The target was a PepSY domain-containing protein from unclassified Chloroflexota, or possibly one domain of it: MNRDEAIACLHQYLDDLEAVGYTALTRRVGEDQAFEMRSEIGMVYQLEVSILWDGKPGGAIRIIGSIDDGGLSAFLPLTDSRLVEPC

The starting binder was a nanobody, numbered here sequentially along its chain: QVQLVESGGGLAQAGGSLRLSCAASGRTSSIKAMAWFRQPPGKEREFVAAGLRSSGITYYADSVKGRFTISRDNAKNTVYLQMNSLKPEDTAVYYCAAGGTPVLLTPEDFDYWGQGTQVTVSS

Predicted starting complex, target first:
């Protein structure tokens, strides 16, 4: 897997999601989804995203994402998260 | 304040191809993402493909991966869906959608919708 590109794609998705903001994200806690993601240079990845309370409901929200290319990296995907605090 | 107009739907045979277009007009500066959804007969609207304005990255539902390609003409505020290797299961009304930054690429994430275009794939 091209790790530098995969990390960049994952970070871009998570950064965009963080910017959506706390109020909108509270309505999405407990949801998850998986997509095929196709990069600008044509690489194909599998992206999984989950939105969770980071502790007590009504507190901070944690957005967790993981990315792999469907090969061996599917067993050890690259994972990152974002923490979104209440205003 | 945004109008979306789909075109290109119709009848195809299994294994065939169709190309859908969606032109956006109006106050399009707020649009961060454009997407295709579809509603098969008797089923809920489901995600097909999406692209964001800020990058060339595209997203696809597992059911269409490898067969469908979304592309965008930024100068024309137009998005296309190239549908290859069509199957009867692809039969649906296809909707163009547009909105701000999506969360999980569900219908809730999109503010503007076209009227839909029928795609029918016969065996």

The site combined a helical face of the target, including Y13, L17, V20 and R28, with strands that included F35 and M37, and the loop residue E40. The binder's CDR3 lay against the helices and nearby strands, while its T58 and Y60 formed backbone hydrogen bonds with target R38 and E36. All structures and outcomes were computed, with each effect judged from the predicted interface and nothing measured in a laboratory.

The first variant was D109S, at a CDR3 aspartate that formed a salt bridge with target R28. Under D109S, predicted binding was worse, and the starting design was kept. Serine hardly reached R28, and binder residues 101, 103 and 104 also lost contacts. The charge pair probably helped hold the loop in place.

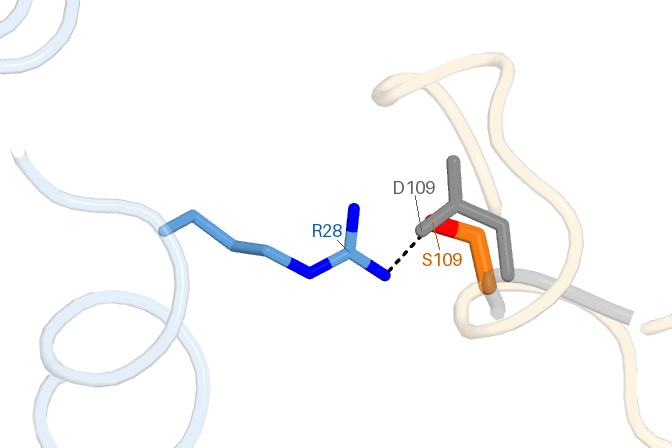
D109S beside target R28, with the old side chain in gray, the new one in orange and target residues in blue. These views use one predicted model apiece and draw its polar contacts as dashes; the text follows the consensus of the predictions, so the two can differ.

V103I changed a CDR3 valine that packed against target L17, V20 and R28 and hydrogen-bonded through its backbone to Y13. With this edit, binding was predicted to be better, and it became the best design so far. Isoleucine kept those contacts and also reached target L25, suggesting that its extra carbon filled spare room in a hydrophobic pocket.

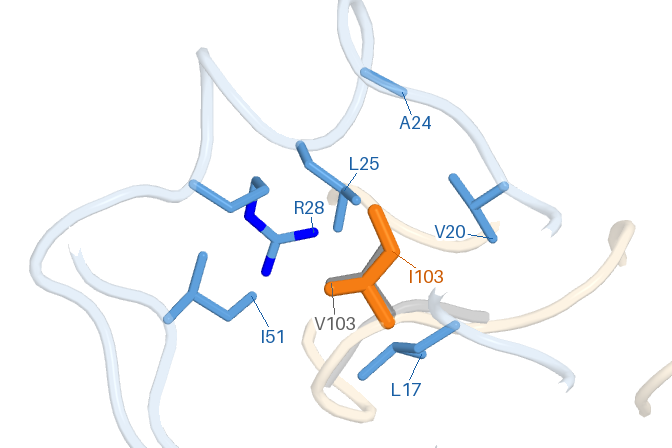
V103I among target L17, V20, L25 and R28.

Y59L+I103N altered that isoleucine together with a CDR2 tyrosine resting on target Y13 and M37. Against the target, this form was predicted to perform far worse than the best design so far. No reliable binding pose emerged. Losing an aromatic ring and placing a polar amide among hydrocarbons were both plausible costs, but could not be separated.

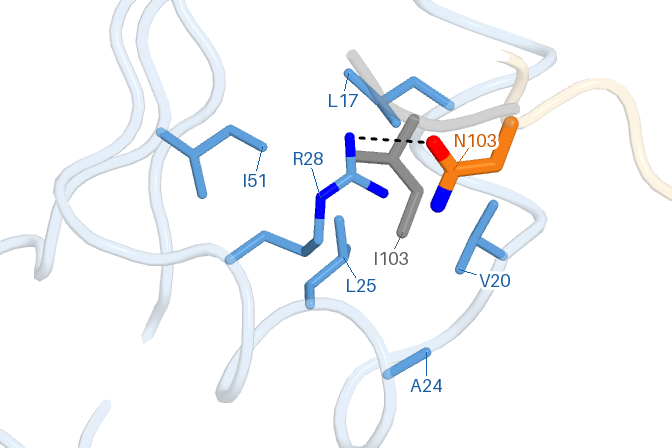
I103N among target L17, V20, L25 and R28.

Y59R changed only the tyrosine that lay on target Y13 and M37. The modelled interface after Y59R was far less stable, and the edit was discarded. The binder could not be placed with confidence, perhaps because a flexible, charged side chain suited this largely nonpolar patch poorly.

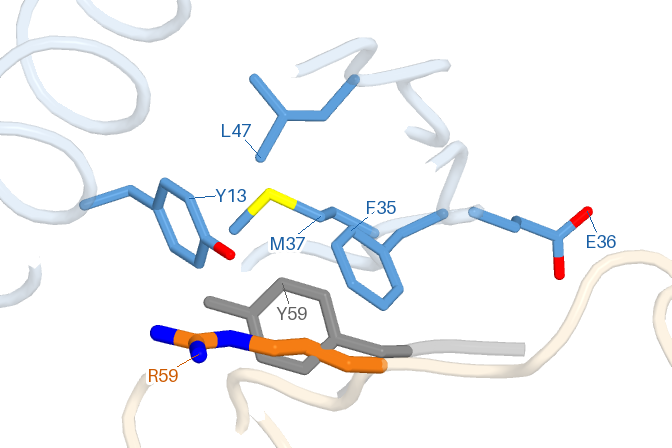
Y59R near target Y13, F35 and M37.

Y59F+P102Q removed the same tyrosine's hydroxyl and replaced a CDR3 proline that grazed target L17. This variant was predicted to engage the target far less strongly than the best design so far, and it gave no dependable pose. Although phenylalanine kept the ring, either the missing hydroxyl or the loss of proline's backbone rigidity could have been responsible.

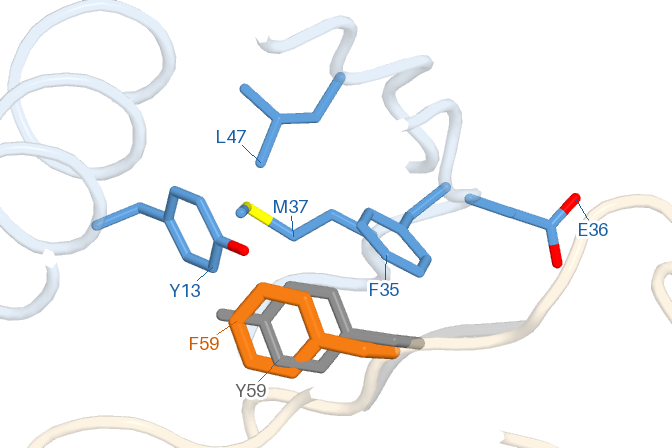
Y59F near target Y13, F35 and M37.

L52Q replaced a CDR2 leucine that had no consistent target contact. For predicted binding, it was detrimental and was set aside. Glutamine brushed target D16, and binder K65 gained a hydrogen bond to target Q46, but binder T101 and I103 lost contacts, including the backbone bond to target Y13. The leucine may have supported CDR3 from within the binder.

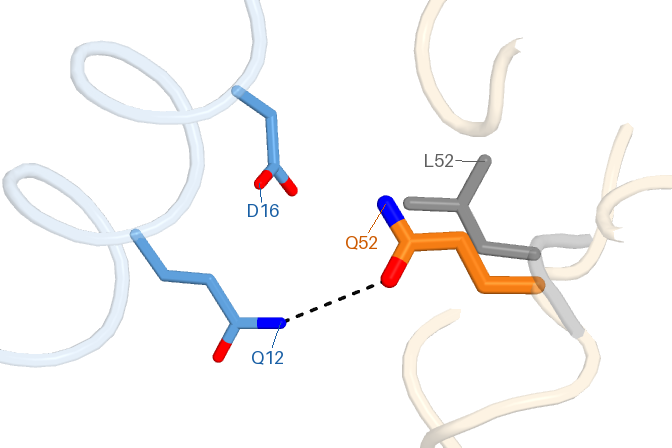
L52Q near target Q12 and D16.

Y59W+P102E enlarged the ring lying on target Y13 and M37 and put an acid in place of the proline near target L17. Under these edits, predicted binding was far worse. With no trustworthy pose to inspect, the cause could have been the bulkier ring, the new charge or a looser loop.

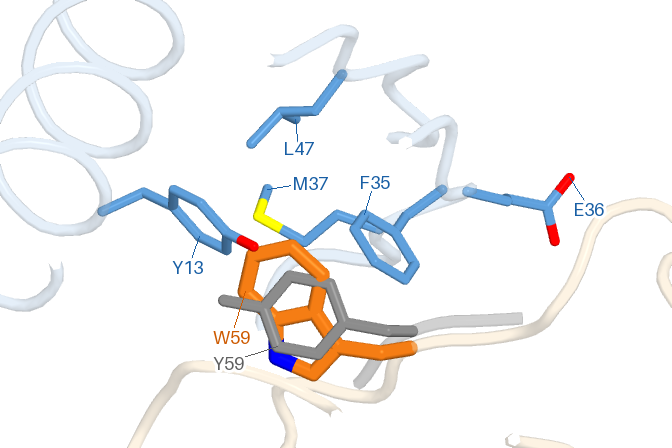
Y59W near target Y13, F35 and M37.

S55E+T106V changed a CDR2 serine at the edge of target E40 and a CDR3 threonine hydrogen-bonded to target R28. With both edits made, binding was expected to be far poorer. The pose was left uncertain. Glutamate may have been repelled by E40, and valine lacked threonine's hydrogen-bonding hydroxyl, but neither was tested alone.

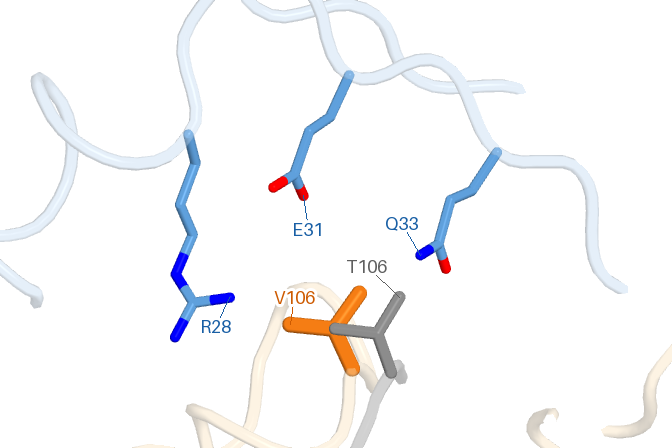
T106V near target R28, E31 and Q33.

G56S added a side chain to a CDR2 glycine whose backbone hydrogen-bonded to target E40. The G56S form was predicted to perform better than the best design so far and was carried forward with V103I. Serine made only glancing contact with target R38 and E40, and the hydrogen bond disappeared, while binder I57 gained contact with target S39. The loop may have settled more favorably, though the contacts gave no clear explanation.

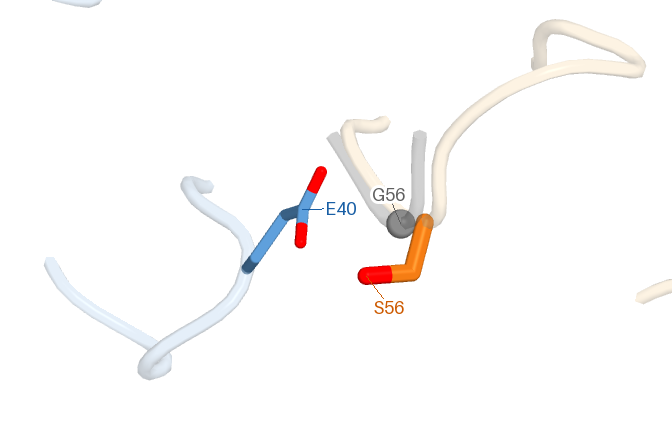
G56S beside target E40.

T101F placed a ring in CDR3 where threonine packed against target D16 and V20. The modelled interface after T101F was less stable, so threonine stayed. Yet phenylalanine additionally touched target Y13 and L17, and binder P102 gained a backbone hydrogen bond to Y13. The contacts did not account for the decline, a reminder that touching more residues need not mean a better fit.

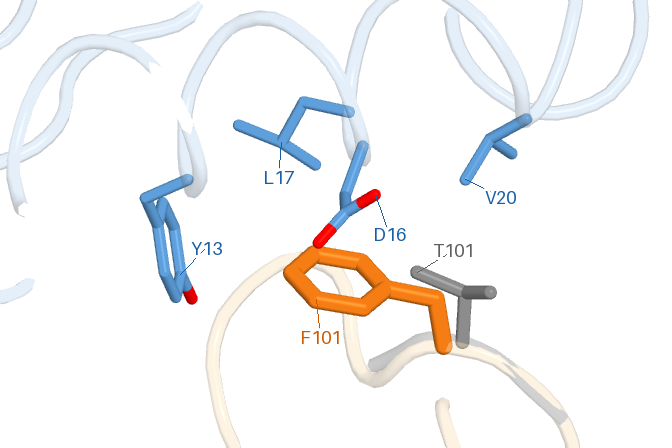
T101F against target Y13, D16, L17 and V20.

I57V+L105F shortened a CDR2 isoleucine lying on target M37, S39 and E40 and enlarged a CDR3 leucine lying on target F35. This variant was predicted to engage the target more strongly than the best design so far, and both edits were kept. Valine retained the isoleucine's partners, while phenylalanine touched target Y13 as well as F35. Aromatic packing was a plausible source of the gain, but neither edit could be credited alone.

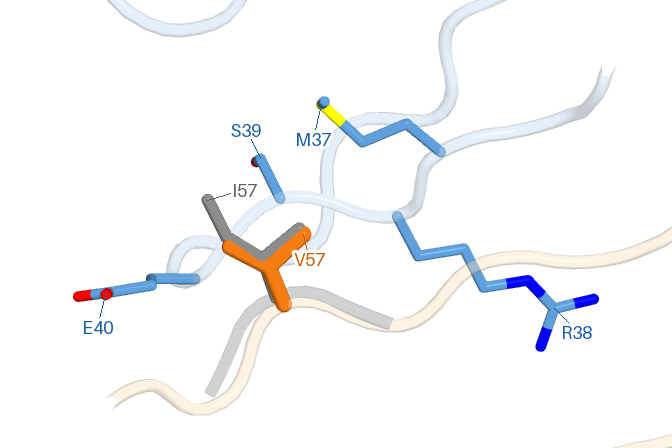
I57V beside target M37, R38, S39 and E40.

S55D+S56L replaced two CDR2 serines, the first now packed against target E40 and the second skimming R38 and E40. For predicted binding, the pair was highly detrimental. Aspartate brought a negative charge close to E40, and binder V57 and L104 lost contact with target S39 and D32, respectively. Leucine packed on E40 and restored the backbone hydrogen bond, but repulsion or crowding may have outweighed this.

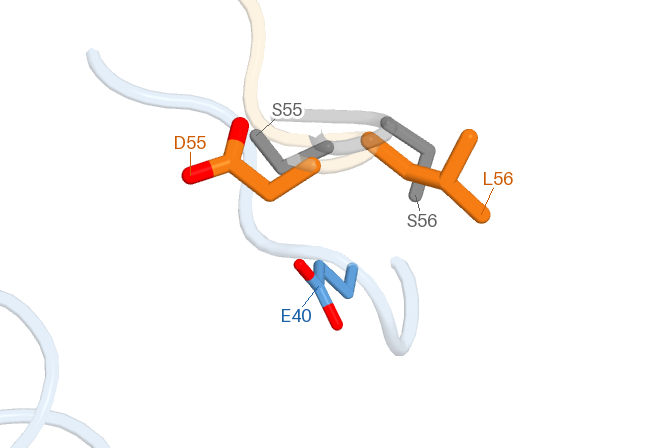
S55D+S56L beside target E40.

Y59R was tried again in the updated binder, where the tyrosine touched target F35 as well as Y13 and M37. Under Y59R, predicted binding was far worse. Once more no reliable pose was found, suggesting that the intervening edits had not reduced the binder's dependence on this tyrosine.

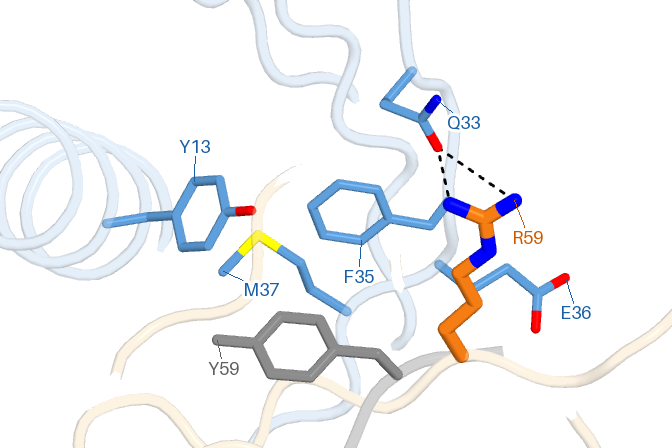
Y59R near target Y13, Q33, F35 and M37.

Y59W, this time alone, set a larger ring against target Y13, F35 and M37. With this edit, binding was expected to be far poorer. Tryptophan kept those partners and reached target L47, while binder F47 gained contact with target F35. In CDR3, however, T101 lost target V20, I103 lost R28, and L104 exchanged D32 for R28. The larger ring probably displaced the loop, so aromatic character alone seemed insufficient.

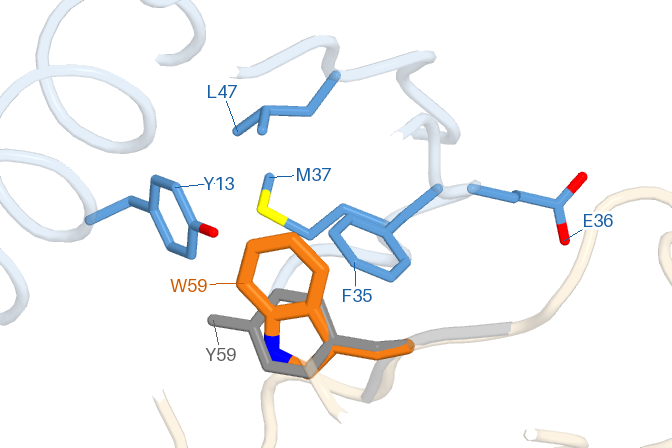
Y59W near target Y13, F35, M37 and L47.

Y59S+D109W replaced both the tyrosine on that patch and the aspartate paired with target R28. This form was predicted to perform far worse than the best design so far and could not be placed confidently. It gave up a packing ring and a salt bridge together, and either loss might have sufficed.

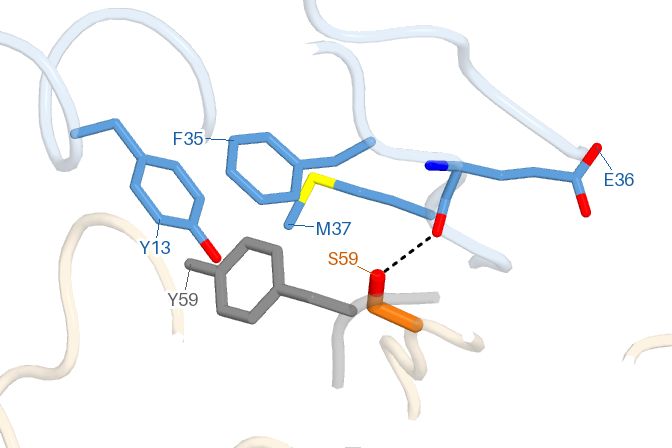
Y59S near target Y13, F35 and M37.

Y59G+D109E removed the tyrosine's side chain entirely and lengthened the acid facing target R28. The modelled interface was far less stable after these edits, with no convincing pose. Keeping the negative charge did not rescue a binder lacking the ring, although glutamate's own effect remained unknown.

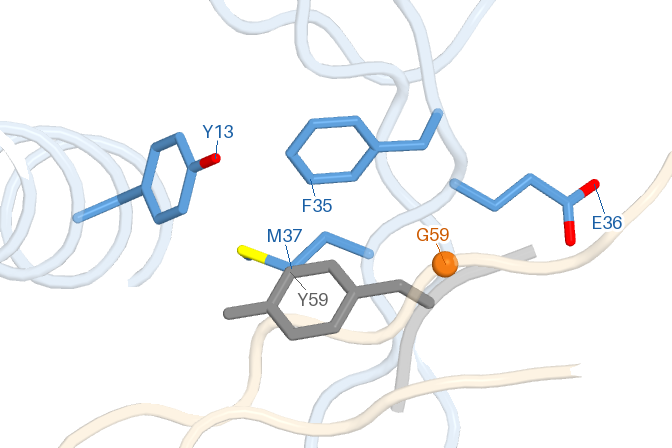
Y59G near target Y13, F35 and M37.

S55N+I103T changed the serine against target E40 and the isoleucine against target L17, V20, L25 and R28. This variant was predicted to engage the target far less strongly than the best design so far. Asparagine still touched E40. Threonine kept L17 and the backbone bond to target Y13 and gained D16, but lost V20, L25 and R28, while binder Y59, T101 and L104 also changed contacts. An underfilled hydrophobic pocket was the likelier cause, though S55N may have contributed.

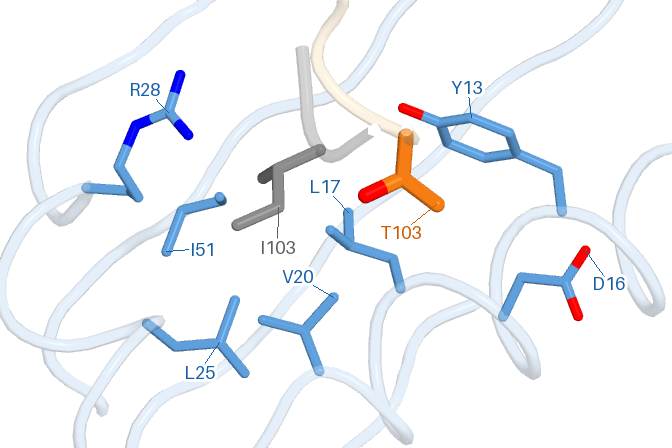
I103T among target Y13, D16, L17, V20, L25 and R28.

The best design overall carried G56S+I57V+V103I+L105F and was predicted to bind far better than the start, with a confidently modelled interface: QVQLVESGGGLAQAGGSLRLSCAASGRTSSIKAMAWFRQPPGKEREFVAAGLRSSSVTYYADSVKGRFTISRDNAKNTVYLQMNSLKPEDTAVYYCAAGGTPILFTPEDFDYWGQGTQVTVSS

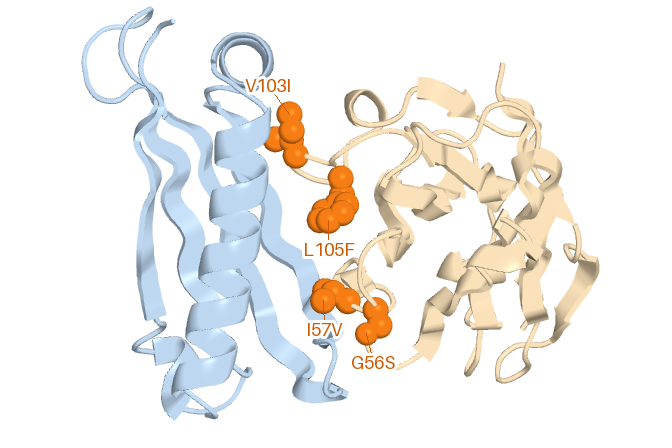
The final complex, with the target in pale blue, the binder in pale orange and side chains that differ from the start as orange spheres.

The predictions favored a binder that filled this target's hydrophobic patches with closely sized side chains. Isoleucine at binder position 103 suited target L17, V20 and L25, and tyrosine at 59 suited target Y13, F35 and M37. Every variant that replaced Y59 fared far worse, although only arginine and tryptophan were tested alone. F105, introduced together with V57, shared that aromatic patch. Binder L104 on target V49 and I51, and the backbone bonds from binder T58 and Y60, completed the core but were never edited.

Around this core, the predictions favored an acid at binder position 109 for target R28, which binder T106 and E108 also engaged, along with small, uncharged residues at 55 and 56 near target E40. They favored keeping binder L52 and avoiding larger rings at 59 and 101. On the less certain evidence of paired edits, they also argued against polar residues at 103, acids at 55, and replacing P102 or T106.